# Varying an antibody against a gamma-butyrobetaine hydroxylase-like domain

The surface this antibody covers is a stretch of strands and adjoining loops, with hydrophobic side chains bordered by polar and charged ones. It belongs to the target, a gamma-butyrobetaine hydroxylase-like N-terminal domain-containing protein.

Target: MKTPRHIEIDHAAHTLTLHWPDGATQCVAHRVLRQLCPCAECKRLRLHGSAPVVPDDIALLDVRPAGYGVQLLFSDRHERGIFPWAFLERLPAAR

Starting antibody, heavy and light variable domains: VH: QVQLVQSGAEVKKPGASVKVSCKASGYTFTKSSINWMRQAPGQGLEWMGWILPSNGWTKYADKFQGRVTFTLDTSISTAYMELSRLRSDDTAVYYCARNDYYITVLDYWGQGTLVTVSS VL: DVVMTQSPLSLPVTLGQPASISCRSSQSHPLLNLNSRLHWYLQKPGQSPQLLIYKGSNRASGVPDRFSGSGSGTDFTLKISRVEAEDVGVYYCMQNLGLLGTFGQGTKLEIK

Predicted starting complex, target first:
Amino acid sequence: MKTPRHIEIDHAAHTLTLHWPDGATQCVAHRVLRQLCPCAECKRLRLHGSAPVVPDDIALLDVRPAGYGVQLLFSDRHERGIFPWAFLERLPAAR
Amino acid sequence: QVQLVQSGAEVKKPGASVKVSCKASGYTFTKSSINWMRQAPGQGLEWMGWILPSNGWTKYADKFQGRVTFTLDTSISTAYMELSRLRSDDTAVYYCARNDYYITVLDYWGQGTLVTVSS
Amino acid sequence: DVVMTQSPLSLPVTLGQPASISCRSSQSHPLLNLNSRLHWYLQKPGQSPQLLIYKGSNRASGVPDRFSGSGSGTDFTLKISRVEAEDVGVYYCMQNLGLLGTFGQGTKLEIK
């Protein structure tokens, strides 16, 4: 399982940057991370044709290691999402 | 000119409550957190917690959980800290500070509010 | 909980001499660089704390270049190349890796 060497939260640009072991750099917007949160609640909303309501100024506040991935804590009080590393690797780039 | 102006000094008896205000100006109030710290006489700084003005989300340090409440009046860009069941060891200067929306640094601090708890 | 340990806690210094204050975090973050979340504050006598150094090594606006911050991992240092009378006060390191931050115990700098 590939895990990043380190990650960076850019609060000004509202991006998360992942530095992968092969030297690849991936930059994902905070809004994209929140919109695509893989928690059960967010999955259920998408399955029913809905979507989480994501504020325009959504921010990623904290990251917590979870072994197979990382827990992301967002400024809209959403803390439930654990993002597997394989899931993150497939997300669209911000730039 | 970012500015945080706090309410004046308070003298309280043990068992009472105190509510300190922090009025913000010079920036978009909902774009940063308001953090509360205290400093007992001759002691260091202690982080009490924060509130997000954008949605009212609060986090409290474990030591204060159950005794402290942070609130807002966004119409006047003001945050409040209320500490209940006061004890003599709650005597301290209480500070508010802004952690900008970037959540990286407490860059502007209020002037402090001395709360004295004495019997 | 992250504990920030400062050394020394009391720092008497002769005017014009260098001073150095260390700060050690009890934890690193396995993914984040602590440099981006480590800050230094100065509280002069009778005043509110003021930001001195942010993100490990960046001087805040108006801070003289005799102040510098350095460090990596869990170990950080604030240096004053030549201490002046207005440098008297209590210096705090602070980290905000999680949702709540923590301060070091403080280092009281005095002119001896």
């Amino acid at each position: 399982m590939k895990t990043p060497r380190h990650i960076e939260i850019d609060h000004a640009a509202h991006t998360l940057t992942l530095h992968w072991p092969d030297g690849a750099t991936q930059c994902v917007a905070h809004r994209v991370l929140r919109q695509l949160c893989p928690c059960a609640e967010c999955k259920r909303l998408r399955l029913h044709g809905s979507a989480p309501v994501v504020p325009d100024d959504i921010a990623l506040l904290d990251v917590r290691p979870a072994g197979y991935g990382v827990q992301l804590l967002f400024s809209d009080r959403h803390e439930r999402g654990i993002f597997p590393w394989a899931f993150l690797e497939r997300l669209p780039a911000a730039r | 000119q970012v500015q945080l102006v706090q309410s004046g000094a308070e003298v309280k008896k043990p068992g009472a409550s105190v509510k300190v205000s922090c009025k913000a100006s010079g920036y978009t109030f909902t774009k940063s957190s308001i953090n509360w710290m205290r400093q007992a006489p001759g002691q260091g700084l202690e982080w009490m917690g924060w509130i997000l003005p954008s949605n009212g989300w609060t986090k409290y340090a474990d030591k204060f959980q159950g005794r402290v409440t942070f609130t807002l009046d966004t119409s006047i860009s003001t945050a409040y800290m209320e500490l209940s069941r006061l004890r003599s060891d709650d005597t301290a200067v209480y500070y508010c500070a802004r952690n900008d929306y970037y959540i990286t640094v407490l860059d502007y601090w209020g002037q402090g509010t001395l709360v004295t708890v004495s019997s | 909980d992250v504990v920030m340990t400062q050394s020394p806690l009391s720092l008497p210094v002769t005017l014009g001499q260098p001073a150095s204050i260390s700060c050690r975090s009890s934890q690193s973050h396995p993914l984040l660089n602590l440099n981006s979340r480590l800050h230094w504050y100065l509280q002069k006598p009778g005043q509110s704390p003021q930001l001195l150094i942010y993100k490990g090594s960046n001087r805040a606006s108006g801070v003289p270049d005799r102040f510098s911050g350095s460090g990596s991992g869990t170990d950080f240092t604030l240096k004053i190349s030549r201490v002046e009378a207005e440098d008297v006060g209590v210096y705090y390191c602070m980290q905000n890796l999680g949702l709540l931050g923590t301060f070091g115990q403080g280092t009281k700098l005095e002119i001896k």

All structures and outcomes here are computed, not measured. Numbering is sequential along each chain, and antibody residues are labelled heavy or light. Each design is built on and compared with the reference, the best design so far, which is initially the starting antibody.

## Design 1

Arginine goes in place of heavy Lys31, valine in place of heavy Thr104 and arginine in place of light Leu32. The lysine pairs with target Asp57, the threonine touches target His11, and the leucine rests on target Ile7, Ile9 and Val63.

Predicted binding deteriorates sharply, and no reliable pose emerges. A charge forced among three hydrophobic side chains is a plausible cause, though the changes are not separated.

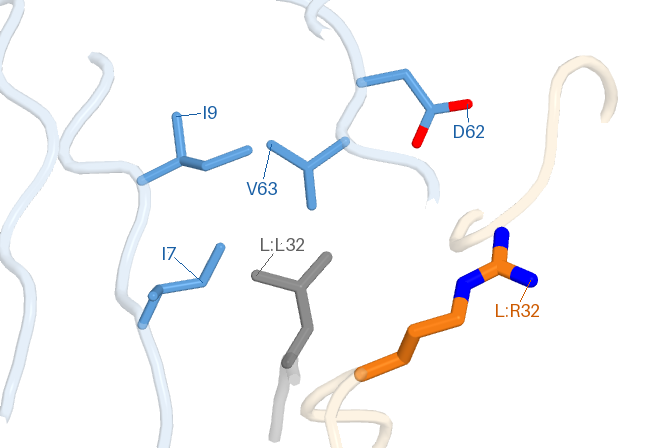
Arginine (orange) in place of light Leu32 (gray), overlaid on the reference pose, with target Ile7, Ile9 and Val63 (blue). Dashes in these pictures mark polar contacts in a single prediction; the text counts only contacts that most of the models share.

## Design 2

This design has tyrosine in place of heavy Gly56, lysine in place of light Arg37 and valine in place of light Leu99. The glycine and arginine only graze the target, while the leucine lies against target Leu61, Asp62 and Leu73.

In the model, the antibody appears to bind far less tightly and cannot be placed with confidence. Valine may be too short to fill the leucine's space, or tyrosine too bulky for a glycine site.

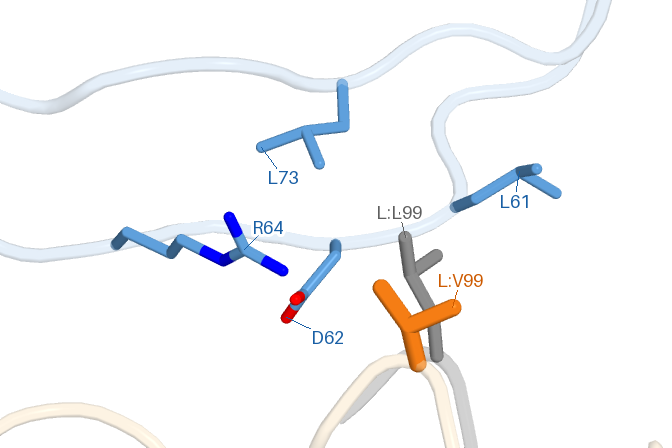
Valine in place of light Leu99, overlaid on the reference pose, with target Leu61, Asp62 and Leu73.

## Design 3

Asparagine goes in place of both heavy Lys31 and light Arg37, and phenylalanine in place of light Leu31. That leucine shares a backbone hydrogen bond with target Ile7 and nestles among target Ile7, Pro65 and Trp85.

The computed call is far worse, with no dependable pose. The ring may crowd the leucine's niche, although losing the lysine's salt bridge could also matter.

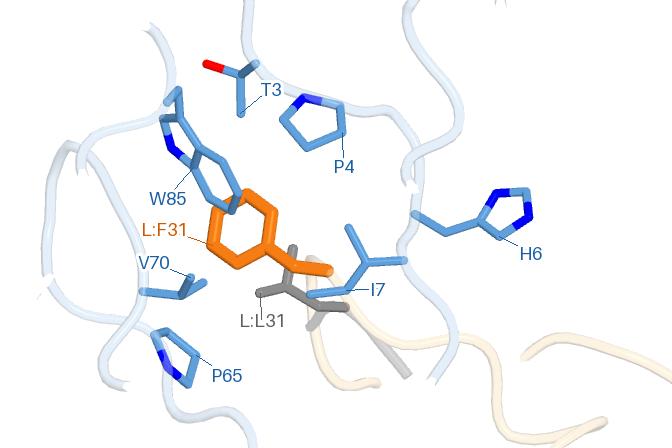
Phenylalanine in place of light Leu31, with target Ile7, Pro65, Val70 and Trp85.

## Design 4

The only change is leucine in place of heavy Tyr101, in CDR-H3. The tyrosine lies against target His14 and Ala59 and hydrogen-bonds to the backbone of target Asp57.

On this prediction, binding would be essentially no different. Leucine merely brushes target His11 and Leu61, which suggests that the tyrosine's contacts are dispensable. The reference stays.

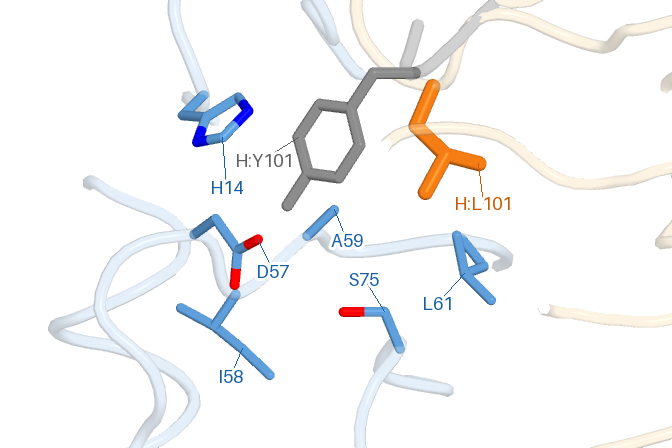
Leucine in place of heavy Tyr101, with target His14, Asp57, Ala59 and Leu61.

## Design 5

Alanine in place of heavy Tyr101 trims the side chain that reaches target His14, Asp57 and Ala59 to a methyl group.

This leaves predicted binding about where it was, and the reference again stays. Alanine rests against target His11. Since large, medium and small residues fare alike, side-chain size seems to matter little here.

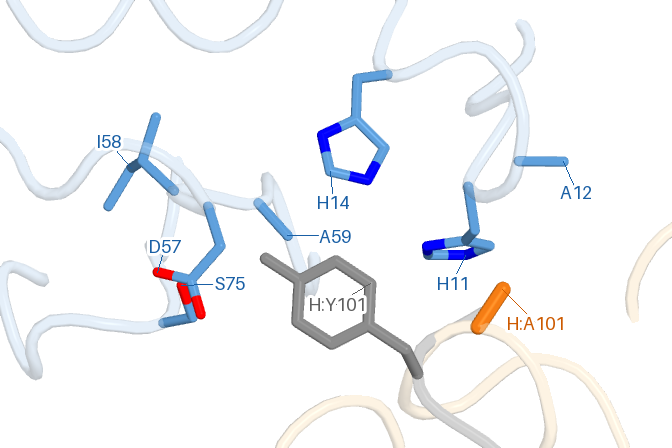
Alanine in place of heavy Tyr101, with target His11, His14, Asp57 and Ala59.

## Design 6

Glutamate goes in place of heavy Tyr102, leucine in place of heavy Ile103 and aspartate in place of light Leu32. On the target, the old residues touch Ala12, Leu61 and the patch around Ile9, respectively.

Checked in silico, this looks like a major downgrade, with no trustworthy pose. As in design 1, a charge at light position 32 is suspect, because burying it means shedding water without compensation. The heavy changes may contribute too.

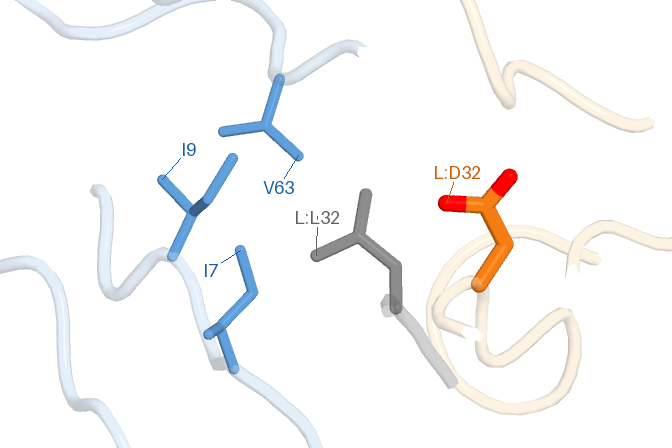
Aspartate in place of light Leu32, overlaid on the reference pose, with target Ile7, Ile9 and Val63.

## Design 7

This design has leucine in place of heavy Gly56, tryptophan in place of heavy Tyr101 and aspartate in place of light Leu31. On the target, the glycine skims Arg77, the tyrosine meets His14 and Ala59, and the old leucine contacts Ile7, Pro65 and Trp85.

Predicted binding deteriorates, and the pose is uncertain. Aspartate seems poorly suited to that hydrophobic niche, but its effect is not isolated.

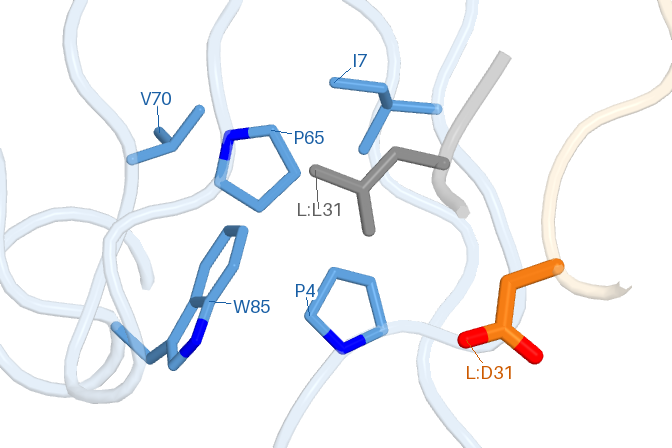
Aspartate in place of light Leu31, overlaid on the reference pose, with target Ile7, Pro65 and Trp85.

## Design 8

Still on the starting antibody, proline goes in place of heavy Tyr101, phenylalanine in place of heavy Thr104 and isoleucine in place of light Leu32. The old residues' target partners include His14, His11 and Val63, respectively.

The antibody appears to bind more tightly in the model, and all three changes enter the reference. Phenylalanine spans target His11 and Leu61, proline makes only glancing contact, and isoleucine keeps target Ile7 and Ile9 but not Val63. The ring's wider coverage could explain the gain, as could a loop stiffened by proline.

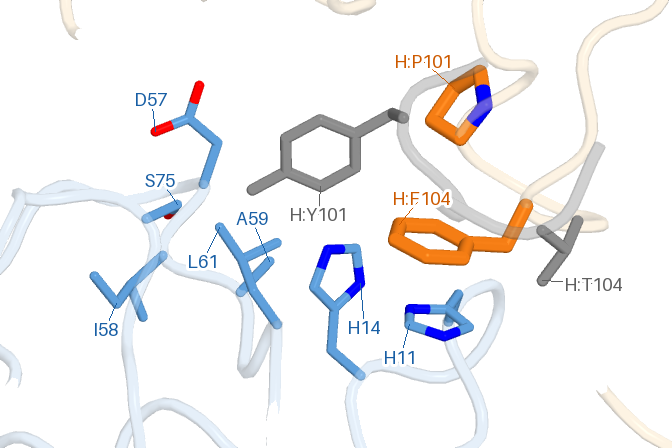
Proline in place of heavy Tyr101 and phenylalanine in place of heavy Thr104, with target His11, His14 and Leu61.

## Design 9

Leucine goes in place of heavy Gly56, tyrosine in place of heavy Trp57 and valine in place of heavy Tyr102. The tryptophan covers target Leu61, Ser75, Arg77 and Glu79, and the old tyrosine touches target Ala12.

The computed call is far worse, without a credible pose. A smaller ring may cover too little, or CDR-H2 may need its glycine: every design replacing it has fared poorly, though always alongside other changes.

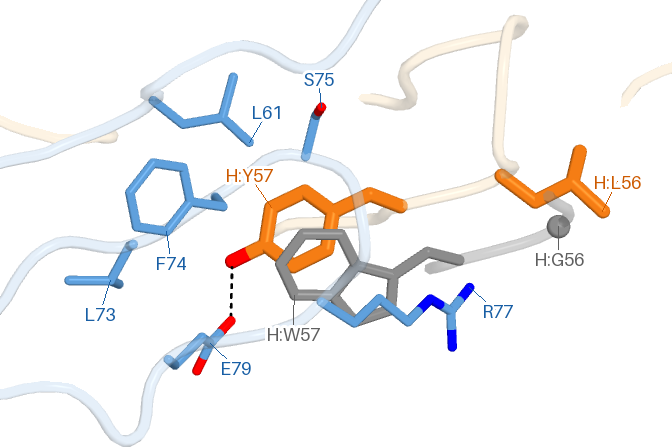
Tyrosine in place of heavy Trp57 and leucine in place of heavy Gly56, with target Leu61, Ser75, Arg77 and Glu79.

## Design 10

Asparagine goes in place of light Leu97, a CDR-L3 residue that only grazes target Asp62.

On this prediction, binding would be much weaker. No reliable pose results, and so faint a contact does not explain the loss. The leucine may instead support the shape of the antibody's own loops.

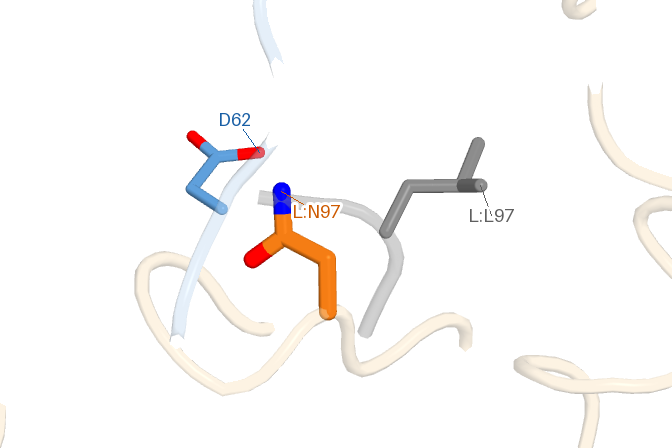
Asparagine in place of light Leu97, overlaid on the reference pose, with target Asp62.

## Design 11

Tyrosine goes in place of both light His29 and light Leu99, and isoleucine in place of light Leu97. The histidine hydrogen-bonds to the backbone of target Val63 and touches target Pro65; light Leu99 covers target Leu61, Asp62 and Leu73.

Together these shift predicted binding unfavorably. Light Tyr29 finds no steady contact, light Pro30 leaves target Pro65, and light Leu31 and Ile32 lose their packing against target Ile7. Light Tyr99 still covers target Leu61 and Leu73, and target Asp62 gains a salt bridge from light Arg37 and hydrogen bonds from the CDR-L3 backbone. These polar gains apparently cannot offset a loosened CDR-L1.

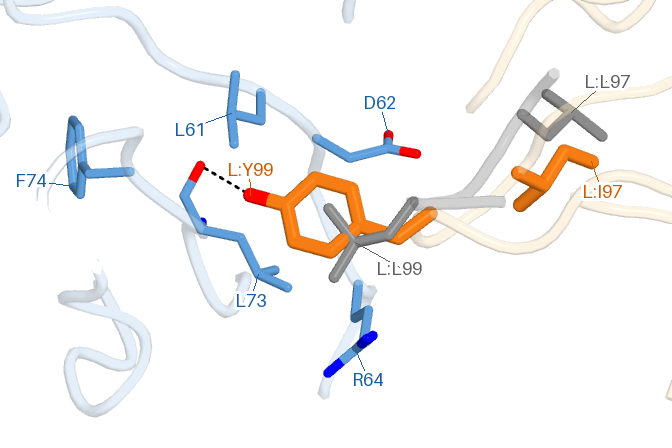
Tyrosine in place of light Leu99 and isoleucine in place of light Leu97, with target Leu61, Asp62 and Leu73.

## Design 12

This design has phenylalanine in place of heavy Tyr102, isoleucine in place of light Leu31 and proline in place of light Leu97. On the target, the first old residue touches Ala12, the second holds Ile7 and Trp85, and the third skims Asp62.

The modelled antibody appears to bind far less tightly, with no settled pose. Proline may distort CDR-L3 at an already sensitive position, or isoleucine's branch near the backbone may disturb the hydrogen bond to target Ile7.

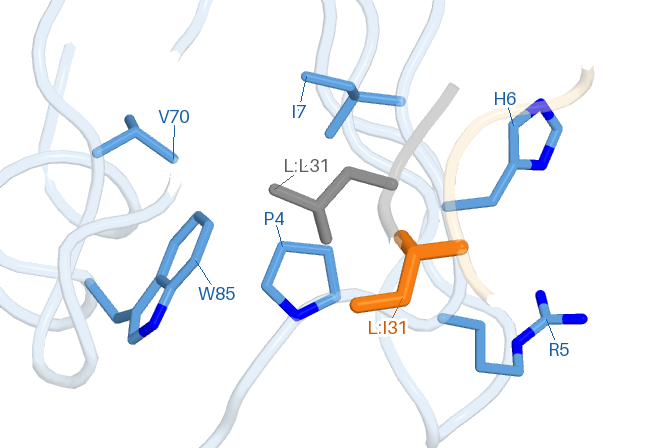
Isoleucine in place of light Leu31, overlaid on the reference pose, with target Ile7, Val70 and Trp85.

## Design 13

Leucine goes in place of both heavy Pro101 and light Ile32, and glutamate in place of heavy Tyr102. The proline hardly meets the target, the isoleucine touches target Ile7 and Ile9, and the tyrosine rests on target Ala12.

Checked in silico, this looks like a wash, so the reference stays. Heavy Glu102 forms a backbone hydrogen bond with target Ala12, light Leu32 adds target Val63, and light Leu31 regains target Pro65. That glutamate is tolerated here points further toward the aspartate as the problem in design 6.

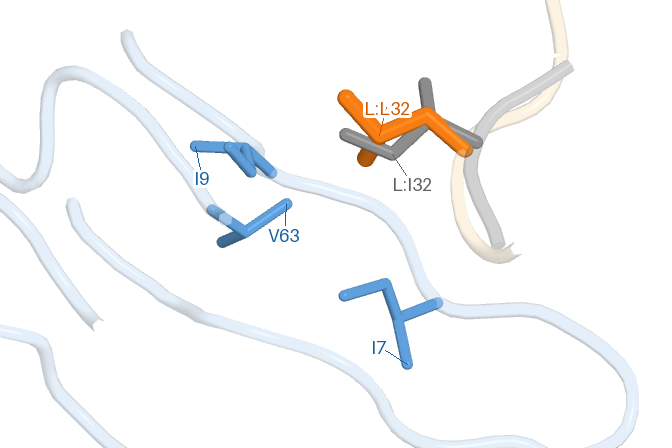
Leucine in place of light Ile32, with target Ile7, Ile9 and Val63.

## Design 14

Aspartate goes in place of heavy Asn55, alanine in place of light Pro30 and glutamine in place of light Arg37. The asparagine hydrogen-bonds with target Ser75 and Arg77, the proline rests on target Pro65, and the arginine hydrogen-bonds to target His11.

Predicted binding deteriorates greatly, leaving the pose unresolved. Aspartate lacks asparagine's side-chain hydrogen-bond donor, alanine relaxes proline's constraint, and glutamine has less reach than arginine; any of these could be responsible.

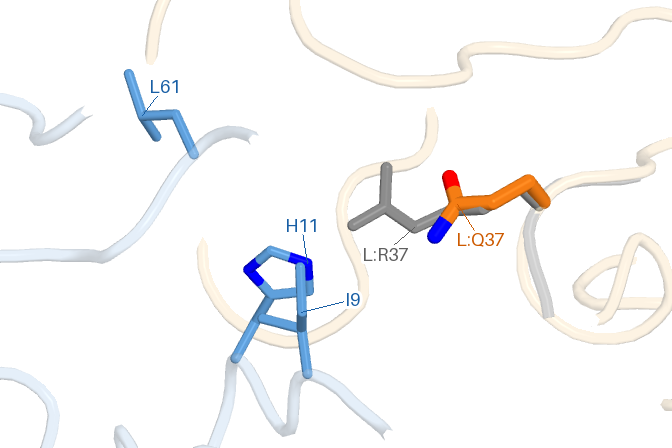
Glutamine in place of light Arg37, overlaid on the reference pose, with target Ile9, His11 and Leu61.

## Design 15

This design has glutamate in place of heavy Asn55, tryptophan in place of light His29 and lysine in place of light Gly98. On the target, the asparagine bonds to Ser75 and Arg77, the histidine meets Val63 and Pro65, and the glycine brushes Asp62.

The computed call is far worse, with no dependable pose. All three replacements are larger, so crowding is plausible, and glutamate again removes the asparagine's donor.

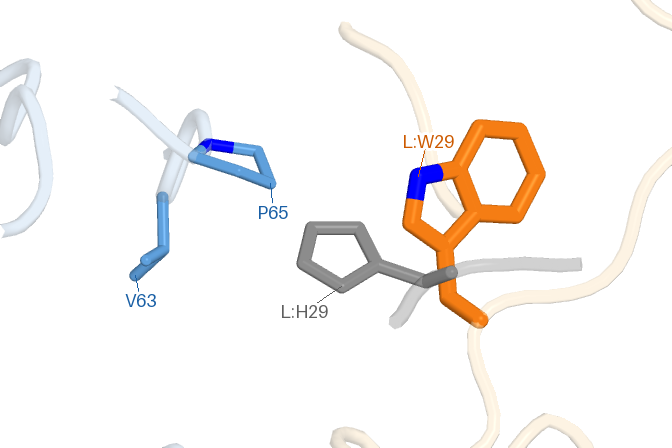
Tryptophan in place of light His29, with target Val63 and Pro65.

## Design 16

Threonine goes in place of light Asn96, a CDR-L3 residue with no persistent target contact.

On this prediction, binding would be much stronger, and the change joins the reference. Threonine has no steady contact either, but light Leu31 gains packing against target Pro65 and Val70. Meanwhile light His29 and Arg37 lose their hydrogen bonds to target Val63 and His11, and heavy Lys59 nears the like-charged target Arg64. The benefit is presumably indirect, perhaps through reshaped light-chain loops.

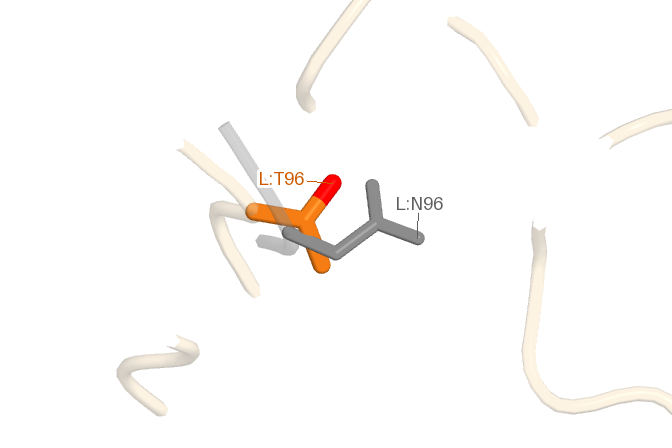
Threonine in place of light Asn96, with no target residue close enough to draw.

## Design 17

Isoleucine goes in place of heavy Leu52, which lies in CDR-H2 against target Ser75.

Placed in the reference, it shifts predicted binding unfavorably. Isoleucine only skims target Leu61 and Ser75, and heavy Trp57 trades its packing against target Leu61 for Ser75. Moving the side-chain branch probably nudges the tryptophan off its hydrophobic partner.

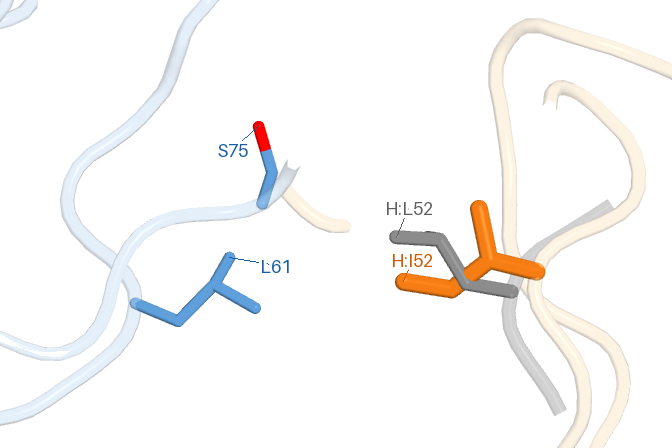
Isoleucine in place of heavy Leu52, with target Leu61 and Ser75.

## What the predictions favor

Design 16 is the best overall, with predicted binding far better than the start and a moderately confident interface. It carries heavy Pro101 and Phe104 and light Ile32 and Thr96.

Final sequence: VH: QVQLVQSGAEVKKPGASVKVSCKASGYTFTKSSINWMRQAPGQGLEWMGWILPSNGWTKYADKFQGRVTFTLDTSISTAYMELSRLRSDDTAVYYCARNDPYIFVLDYWGQGTLVTVSS VL: DVVMTQSPLSLPVTLGQPASISCRSSQSHPLINLNSRLHWYLQKPGQSPQLLIYKGSNRASGVPDRFSGSGSGTDFTLKISRVEAEDVGVYYCMQTLGLLGTFGQGTKLEIK

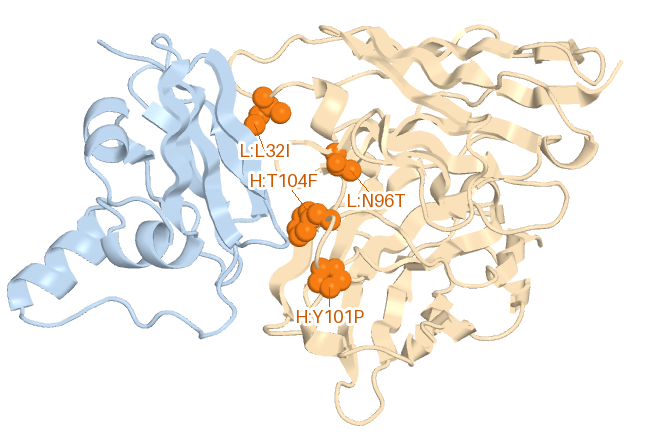
The whole final complex, with the target pale blue, the antibody pale orange and side chains that differ from the start as orange spheres.

The predictions favor hydrophobic side chains over the target's strands. Light Leu31 fits among target Ile7, Pro65, Val70 and Trp85, leucine or isoleucine serves at light position 32, and light Leu99 covers target Leu61 and Leu73. Heavy Trp57 and Phe104 bring aromatic rings to target Leu61, while heavy position 52 prefers leucine to isoleucine.

Polar partners surround this core: heavy Asn55 for the backbone of target Ser75, heavy Lys59 for target Glu79, and light Arg37 and the light Gly98 backbone for target Asp62. With little direct contact, light positions 96 and 97 still strongly favor threonine and leucine, respectively, over asparagine. Heavy position 101 is permissive.

The models disfavor charge at light positions 31 and 32, acids at heavy position 55, and bulk in place of heavy Gly56, light His29 or light Gly98. These cautions come from combined changes, so they are less certain than the preferences shown by single ones.